Mutations in an antibody Fv directed at a phage helix-turn-helix domain

The binder covered a surface made mostly of loops, bordered by short strands and the end of a helix, on a helix-turn-helix DNA binding domain protein from unclassified Caudoviricetes. All structures and binding changes described here were computational predictions, not observations.

Target sequence: MTMKSEIIDAIKRSGGAPMTSDEIIEQVHQQSGISWKRSSIRKALGTLVTNGQVVNLCRDPETGVHVTSPCTYGAAS

Starting Fv, numbered sequentially along each chain: VH: EVQLVESGGGLVQPGGSLRLSCAASGFTSDNYLSHWVRKAPGKGLEWVARIHTGNGDTRYADSVKGRFTISADTSKNTAYLQMNSLRAEDTAVYYCSRNLEDNGYTIAYWGQGTLVTVSS VL: DIQMTQSPSSLSASVGDRVTITCRASQDGVLLVAWYQEKPGKAPKLLIYSNIKLQSGVPSRFSGSRSGTDFTLTISSLQPEDFATYYCQQGITSPYTFGQGTKVEIK

Modelled complex:
């Protein structure tokens, strides 16, 4: 299993509620049993956002207005 | 502690205009979304409009575009809904509302509503 | 536009019953659904937000869940004060549409 697949699974397990990067890291560690570096998970999360598989919900996608603090992420599908 | 109070509702003939006000108190954030939501007699809730006070961005339901204008005066903690070219189907209780302070995707705070009746 | 199709439109139940109300979104993807309680002469009250999160001060007998495009509000043991009309709303993109409502009545 890959770090990216664990990130997506973690977000989907939330019942579709957006997760912060810290929440994603904690869930990935718990569900995988692997203690990947937090920086590596954040880098993979950034790649998933760039690729469109994860959505950064910090800013309203319609307006660009900042709407959550801290930033939260949702699965695109 | 937090409050939203609507005013300005009343009886108006079709084609007329009204301006609703929403006075807010007890809120701490300068950046928020203020919404108007209405409930017509025998109908469900209908989202009408919203404004983001930080940049003035506005959005409207198709049923009111071109006739209604939402605005805000943050120095008075007040939002407004200018309603022009009113129709019978605009008859409703109008609620103002605001998002959660840390979540702009969620309407959480509501006023008690003001009745608008459009009748000939 | 995202439509929210709510079912049932009404139901009759007794105190202590488990009640389930469903909303279906017309589109999949990132969806943020809230649930509101409305009583006659009172403003709507937020119960659940972000699909599953319980609002402060709301009893834990209320819960939300998501399966695909189906969102569910559950009241695990109905209380006398829960007889009301319930609405779902999606909040991710305008127009921020509501379901048509579900009236929960005493049996």
């Amino acid at each position: 299993m890959t770090m990216k697949s664990e990130i997506i699974d973690a977000i989907k397990r939330s019942g579709g509620a957006p997760m912060t990067s810290d929440e994603i890291i904690e869930q990935v560690h718990q569900q995988s049993g692997i203690s990947w570096k937090r920086s590596s998970i954040r880098k993979a999360l950034g790649t998933l956002v760039t690729n469109g598989q994860v959505v950064n919900l910090c800013r309203d996608p319609e307006t660009g207005v900042h709407v959550t603090s801290p930033c939260t992420y949702g699965a695109a599908s | 502690e937090v409050q939203l109070v609507e005013s300005g509702g009343g009886l108006v003939q079709p084609g007329g205009s009204l301006r609703l006000s929403c006075a807010a108190s007890g809120f701490t954030s300068d950046n928020y979304l203020s919404h108007w939501v209405r409930k017509a007699p025998g109908k469900g809730l209908e989202w009408v409009a919203r404004i983001h006070t930080g940049n003035g961005d506005t959005r409207y339901a198709d049923s009111v575009k071109g006739r209604f204008t939402i605005s805000a005066d943050t120095s008075k903690n007040t939002a407004y809904l200018q309603m022009n070219s009113l129709r019978a189907e605009d008859t409703a209780v109008y609620y103002c509302s605001r998002n959660l302070e840390d979540n702009g995707y969620t309407i959480a705070y509501w006023g008690q509503g003001t009745l608008v009746t459009v009748s000939s | 536009d995202i439509q929210m199709t709510q079912s049932p439109s009404s139901l009759s139940a007794s105190v202590g019953d488990r009640v389930t109300i469903t909303c279906r979104a017309s589109q999949d993807g990132v969806l943020l659904v809230a649930w509101y309680q409305e009583k006659p002469g009172k403003a709507p009250k937020l119960l659940i937000y972000s699909n599953i999160k319980l609002q402060s001060g709301v009893p834990s007998r209320f819960s939300g869940s998501r399966s695909g495009t189906d969102f569910t509000l559950t009241i695990s043991s109905l209380q006398p004060e829960d007889f009301a009309t319930y609405y779902c709303q999606q909040g991710i993109t305008s127009p921020y549409t509501f379901g048509q409502g579900t009236k929960v009545e005493i049996k």

Initially, heavy Arg50 and Arg59 formed salt bridges with target Glu62, which also accepted hydrogen bonds from light Ser94 and Tyr96. The heavy CDR-H3 loop lay against target Val67, and light CDR-L1 against Pro18, Val55 and Leu57. Each candidate was made from, and compared with, the running best.

For the first candidate, light p.Asn51Asp/p.Ser94Met, predicted binding went down sharply. Light Asn51 had grazed target Gly15 to Ala17, and light Ser94 had hydrogen-bonded to Glu62. No reliable complex was obtained. Losing a hydroxyl and adding a charge beside target backbone were both plausible causes.

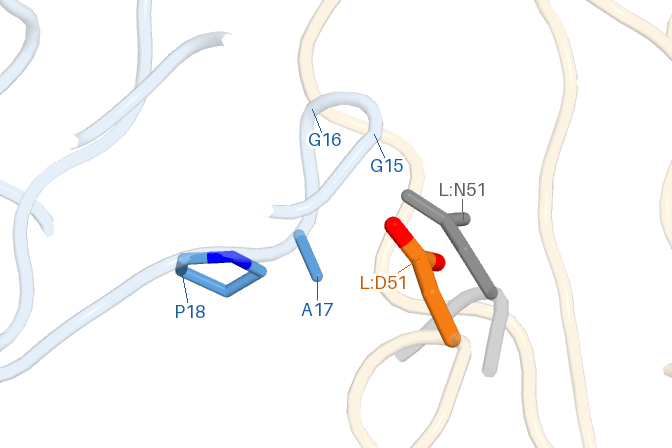
Light p.Asn51Asp near target Gly15 to Pro18, with the old side chain gray, the new one orange and target residues blue. The close-ups each come from a single predicted structure, whose polar contacts are dashed; the discussion ignores those that don't recur across predictions.

Given heavy p.Asn103Pro and light p.Val30Leu/p.Ser94Thr, the model expected improved binding. The longer light Leu30 kept target Val55 and Leu57, reached Gly74 and made a backbone hydrogen bond with Ala76. Light Thr94 preserved the hydrogen bonds to target Glu62 and added packing, consistent with its extra methyl group. Heavy Pro103 only brushed the target but may have stiffened CDR-H3. All three were carried forward, their contributions unresolved.

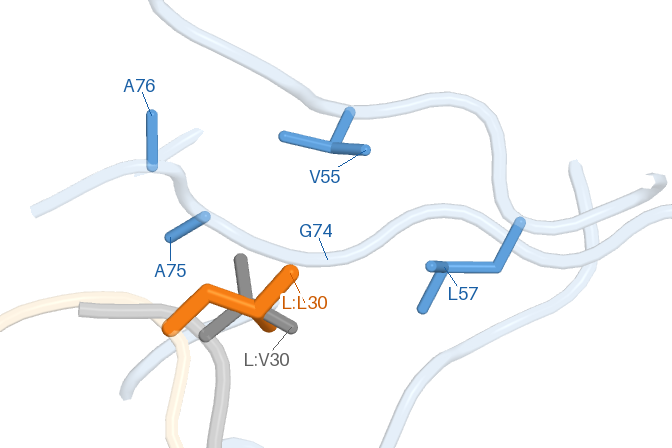
Light p.Val30Leu with target Val55, Leu57 and Gly74 to Ala76.

Heavy p.Gly104Pro with light p.Leu30Pro merited a look, as it impaired predicted binding. Heavy residue 104 lost its backbone hydrogen bond with target Val67, and light residue 30 lost its bond with Ala76, along with packing on Leu57 and Gly74. Proline has no amide hydrogen and restricts the backbone, which could explain both lost bonds.

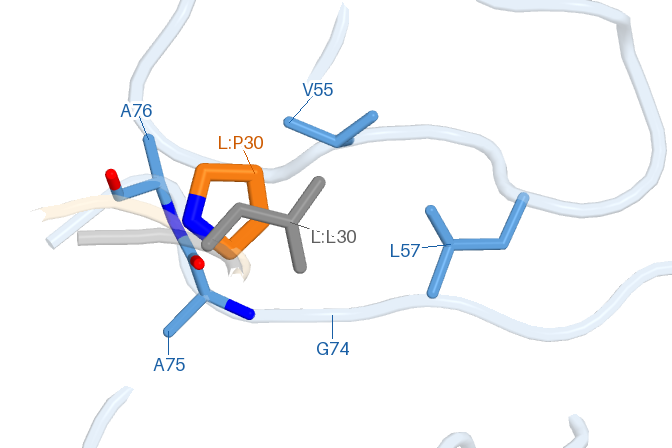
Light p.Leu30Pro with target Val55, Leu57 and Gly74 to Ala76.

Incorporating heavy p.Arg50Ser and light p.Gly29Leu/p.Leu32Phe greatly reduced predicted affinity, leaving no dependable pose. Serine could not replace the salt bridges from heavy Arg50 to target Asp60 and Glu62. The light mutations also added bulk where Gly29 had skimmed the target's C-terminus and Leu32 had rested on Pro18.

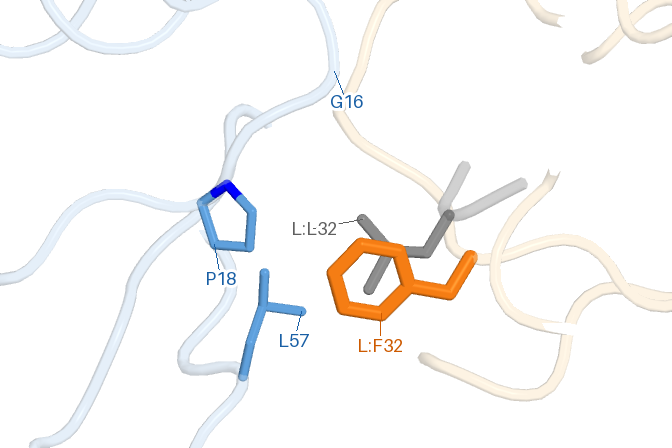
Light p.Leu32Phe with target Gly16, Pro18 and Leu57.

With heavy p.Arg50His and light p.Gly29Trp/p.Asn51Leu, modelled binding fell steeply and no placement was trustworthy. Histidine is shorter than arginine and mostly neutral, so probably a poor partner for the target's acids. Light Leu51 could not reproduce the side-chain hydrogen bonding of Asn51, which had engaged the target Gly15 backbone, and Trp29 may have been too large.

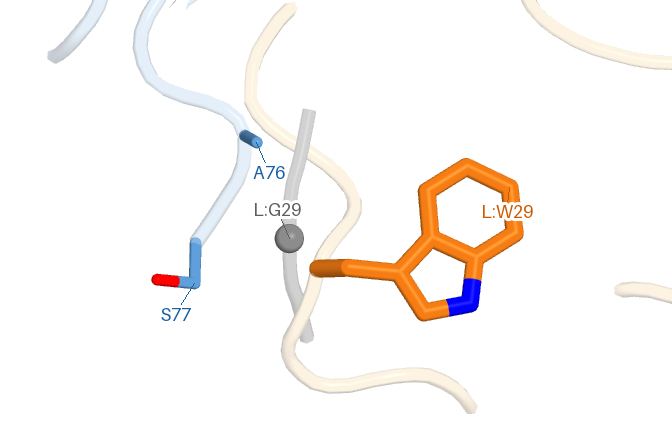
Light p.Gly29Trp laid onto the earlier design's pose, beside target Ala76 and Ser77.

Given heavy p.Tyr105Phe and light p.Thr93Leu, stronger binding was expected. In the running best, heavy Tyr105 had packed on target Val67; Phe105 engaged Leu57 as well. Light residue 93 went from grazing target Glu62 to packing against it. Added nonpolar contact plausibly accounted for the gain, and both mutations were kept.

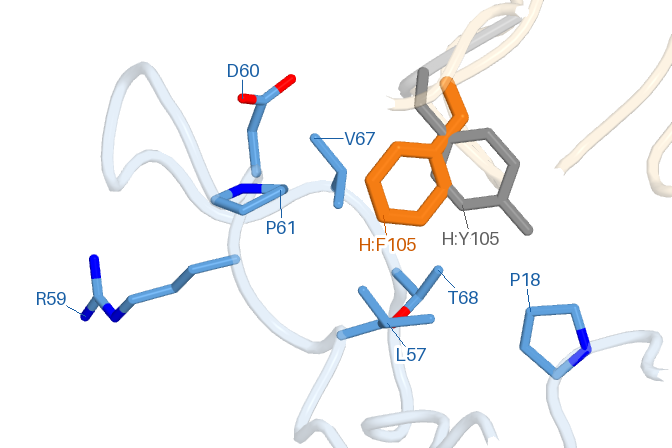
Heavy p.Tyr105Phe among target Leu57, Pro61, Val67 and neighbouring residues.

Heavy p.Arg50Tyr with light p.Tyr96Trp deserved attention for severely impairing predicted binding. The complex could not be modelled with confidence. Tyrosine removed the charge that heavy Arg50 had paired with target Glu62, while light Trp96 put a larger ring close to Asp60 and Glu62.

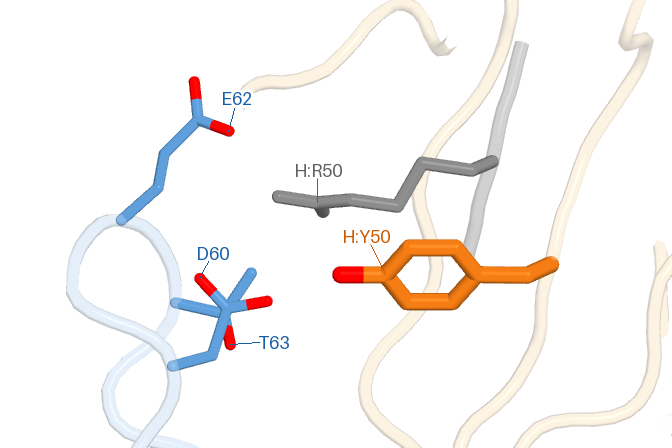
Heavy p.Arg50Tyr with target Asp60, Glu62 and Thr63.

Introducing heavy p.Arg50Phe and light p.Leu30Ile cut computed affinity heavily, again without a credible pose. Isoleucine altered the branching of the light-chain residue on target Val55, Leu57 and Gly74. The lost salt bridge to Glu62 seemed the likelier cause, since every replacement of heavy Arg50 had ended this way, although none was tested alone.

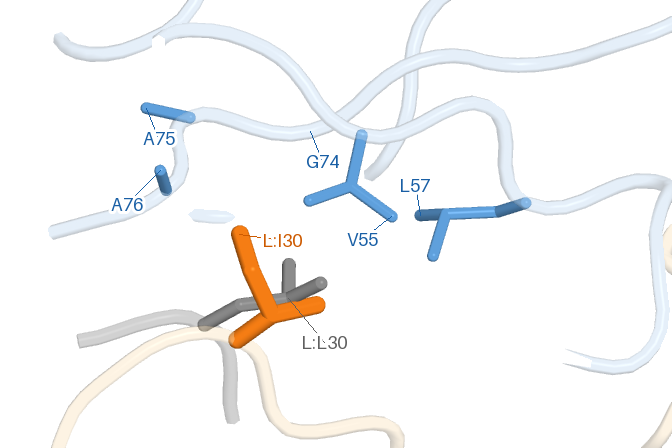
Light p.Leu30Ile with target Val55, Leu57 and Gly74 to Ala76.

For light p.Leu30Val/p.Lys53Arg, predicted binding went down. The shorter light Val30 no longer reached target Gly74, while light Arg53 gained a hydrogen bond to the Pro18 backbone. Farther away, heavy Asp102 released target Thr68 and Ser69, and heavy Gly104 lost its bond with Val67. These losses apparently outweighed the gains, which included a salt bridge from heavy Arg50 to target Asp60.

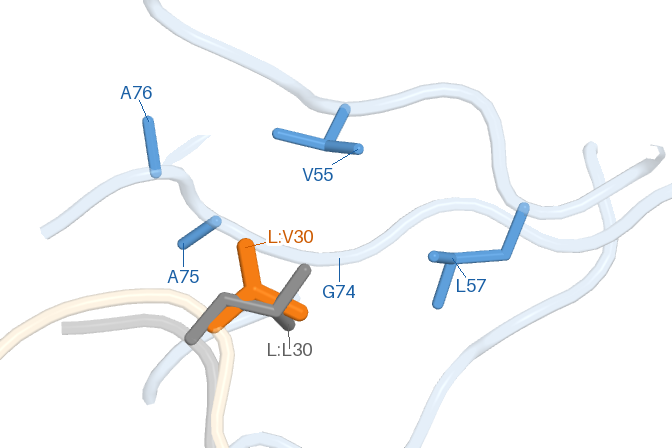
Light p.Leu30Val with target Val55, Leu57 and Gly74 to Ala76.

Given light p.Leu32Arg/p.Lys53Phe, the model expected greatly diminished binding and found no convincing arrangement. Light Leu32 had packed on target Pro18, a nonpolar ring with no charge to offer arginine. Light Lys53 had only brushed target Ala17, but its replacement could also have contributed.

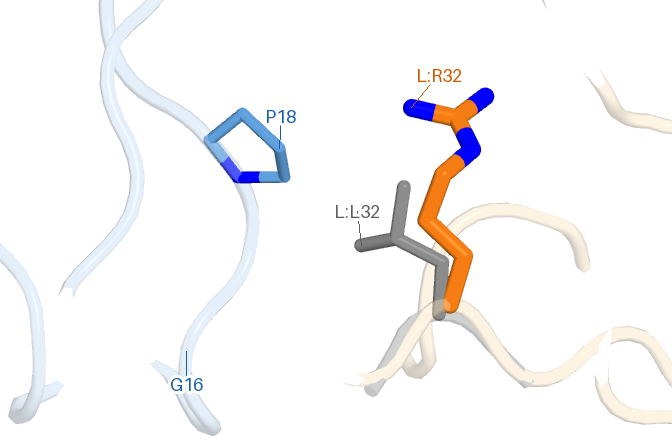
Light p.Leu32Arg laid onto the earlier design's pose, beside target Gly16 and Pro18.

Heavy p.Thr53Pro with light p.Ile92Leu was worth a look, as it improved predicted binding. Heavy residue 53 had no persistent target contact before or after, and light Leu92 packed on target Pro61 as isoleucine had. Heavy Asn31 gained a hydrogen bond to the target His66 backbone, perhaps through a loop adjustment, but the mutated residues' own contacts did not explain the result. Both mutations were retained.

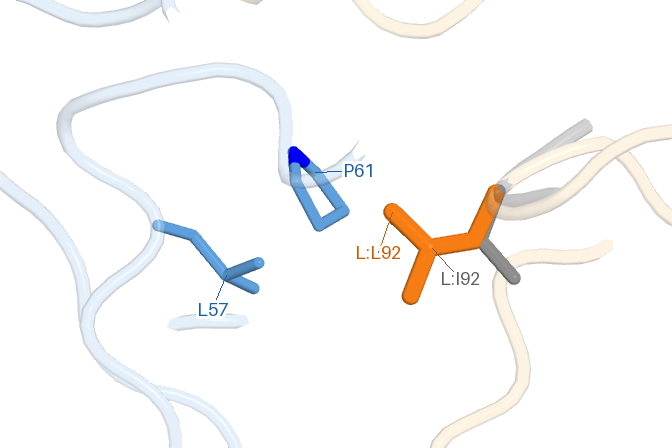
Light p.Ile92Leu with target Leu57 and Pro61.

Incorporating heavy p.Leu33His/p.Gly104Arg reduced predicted affinity. Heavy His33 packed on target Asp60, which leucine had only grazed, and heavy Arg104 kept the backbone bond with Val67 while adding packing. The contacts thus did not account for the decline; glycine's conformational freedom may have mattered.

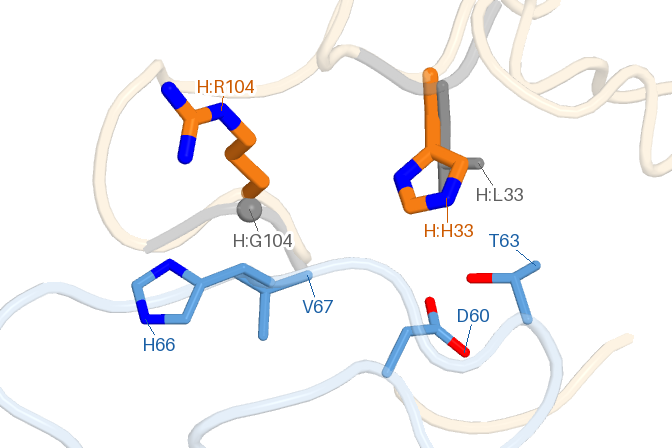
Heavy p.Leu33His/p.Gly104Arg with target Asp60, Thr63, His66 and Val67.

With heavy p.Ser29Phe/p.Gly104Arg, modelled binding dropped substantially. Heavy Arg104 again bonded to and packed on target Val67, and heavy residue 29 stayed clear of the target. Despite new polar contacts from heavy Arg50 and Arg59, heavy Asn31 lost target His66 and heavy Phe105 lost Leu57. The bulky Phe29 might have disturbed CDR-H1.

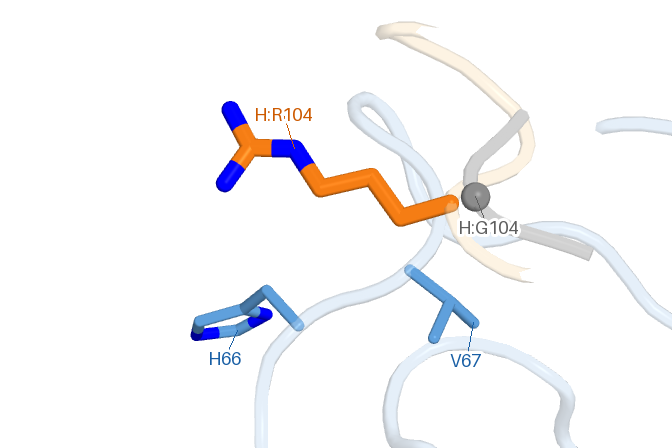
Heavy p.Gly104Arg with target His66 and Val67.

Given heavy p.Pro103Leu and light p.Thr94Ser, much weaker binding was expected. Light Ser94 kept its hydrogen bonds to target Glu62 but gave up the packing. Heavy Leu103 lost proline's faint contact with the target, while neighbouring Asp102 and Gly104 lost their hold on target Val67 to Ser69, suggesting that proline had helped shape the loop.

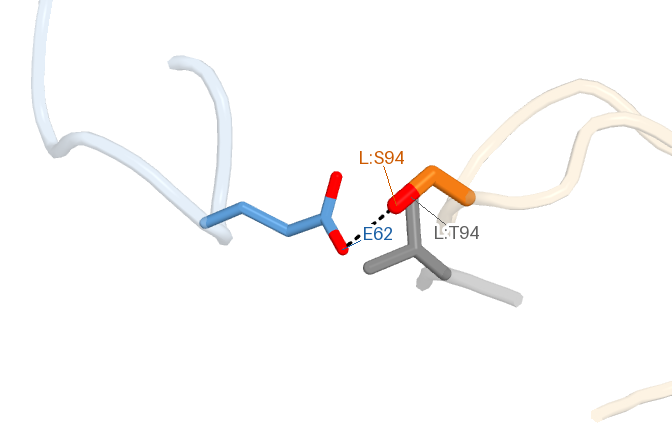
Light p.Thr94Ser with target Glu62.

Heavy p.Pro103Gly with light p.Ser50Thr warranted notice for strongly impairing predicted binding. Light Thr50 packed on target Pro18, which serine had merely grazed, but heavy Asp102 and Gly104 lost the same contacts as in the preceding candidate. That both leucine and glycine accompanied this loss supported a structural role for heavy Pro103.

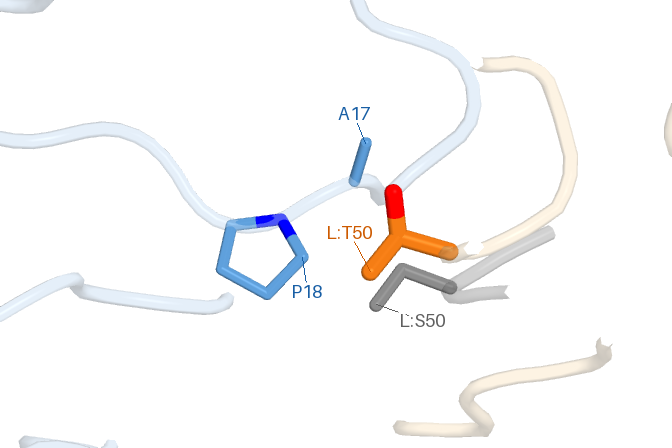
Light p.Ser50Thr with target Ala17 and Pro18.

Introducing heavy p.Asn55Thr/p.Phe105Thr lowered computed affinity. Heavy Thr55 lacked asparagine's hydrogen bond to the target Thr63 backbone, and heavy Thr105, probably too small, left Leu57 and Val67. Heavy Gly104 also lost its bond with target Val67, and new contacts from heavy Asp102 and Arg59 apparently did not compensate.

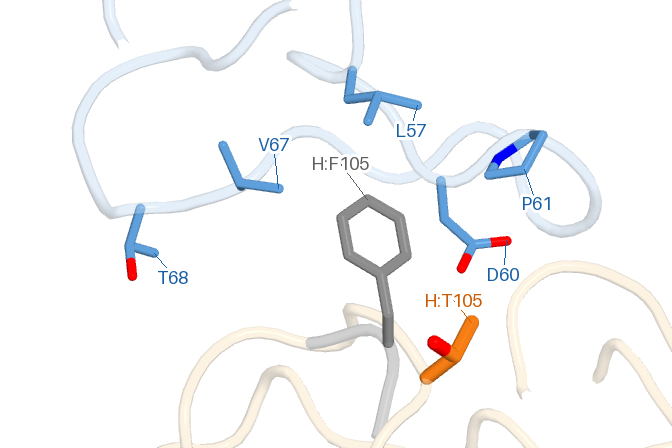
Heavy p.Phe105Thr with target Leu57, Asp60, Pro61, Val67 and Thr68.

The best design overall carried heavy p.Thr53Pro/p.Asn103Pro/p.Tyr105Phe and light p.Val30Leu/p.Ile92Leu/p.Thr93Leu/p.Ser94Thr. It was predicted to bind far better than the starting Fv, with a confidently modelled interface.

Final sequence: VH: EVQLVESGGGLVQPGGSLRLSCAASGFTSDNYLSHWVRKAPGKGLEWVARIHPGNGDTRYADSVKGRFTISADTSKNTAYLQMNSLRAEDTAVYYCSRNLEDPGFTIAYWGQGTLVTVSS VL: DIQMTQSPSSLSASVGDRVTITCRASQDGLLLVAWYQEKPGKAPKLLIYSNIKLQSGVPSRFSGSRSGTDFTLTISSLQPEDFATYYCQQGLLTPYTFGQGTKVEIK

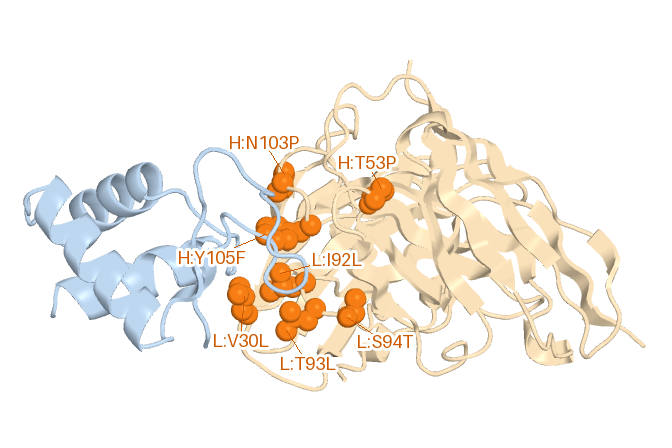
The final complex, with the target pale blue, the binder pale orange and side chains differing from the start shown as orange spheres.

Taken together, the predictions favored surrounding target Glu62 with positive charge from heavy Arg50 and Arg59 and a small hydroxyl side chain, preferably threonine, at light 94. They favored nonpolar cover for the target's hydrophobic residues: leucine at light 30 for Val55 and Leu57, at light 32 for Pro18 and at light 92 and 93 for Pro61, and phenylalanine at heavy 105 for Leu57 and Val67. Exposed target backbone was met by asparagines at heavy 31, heavy 55 and light 51, and by heavy Asp102 and Gly104 flanking Pro103. Although mutations were never tested singly, the predictions argued against replacing heavy Arg50, Pro103 or Gly104, shortening light Leu30 or heavy Phe105, and adding bulk or charge at light 29 and 32.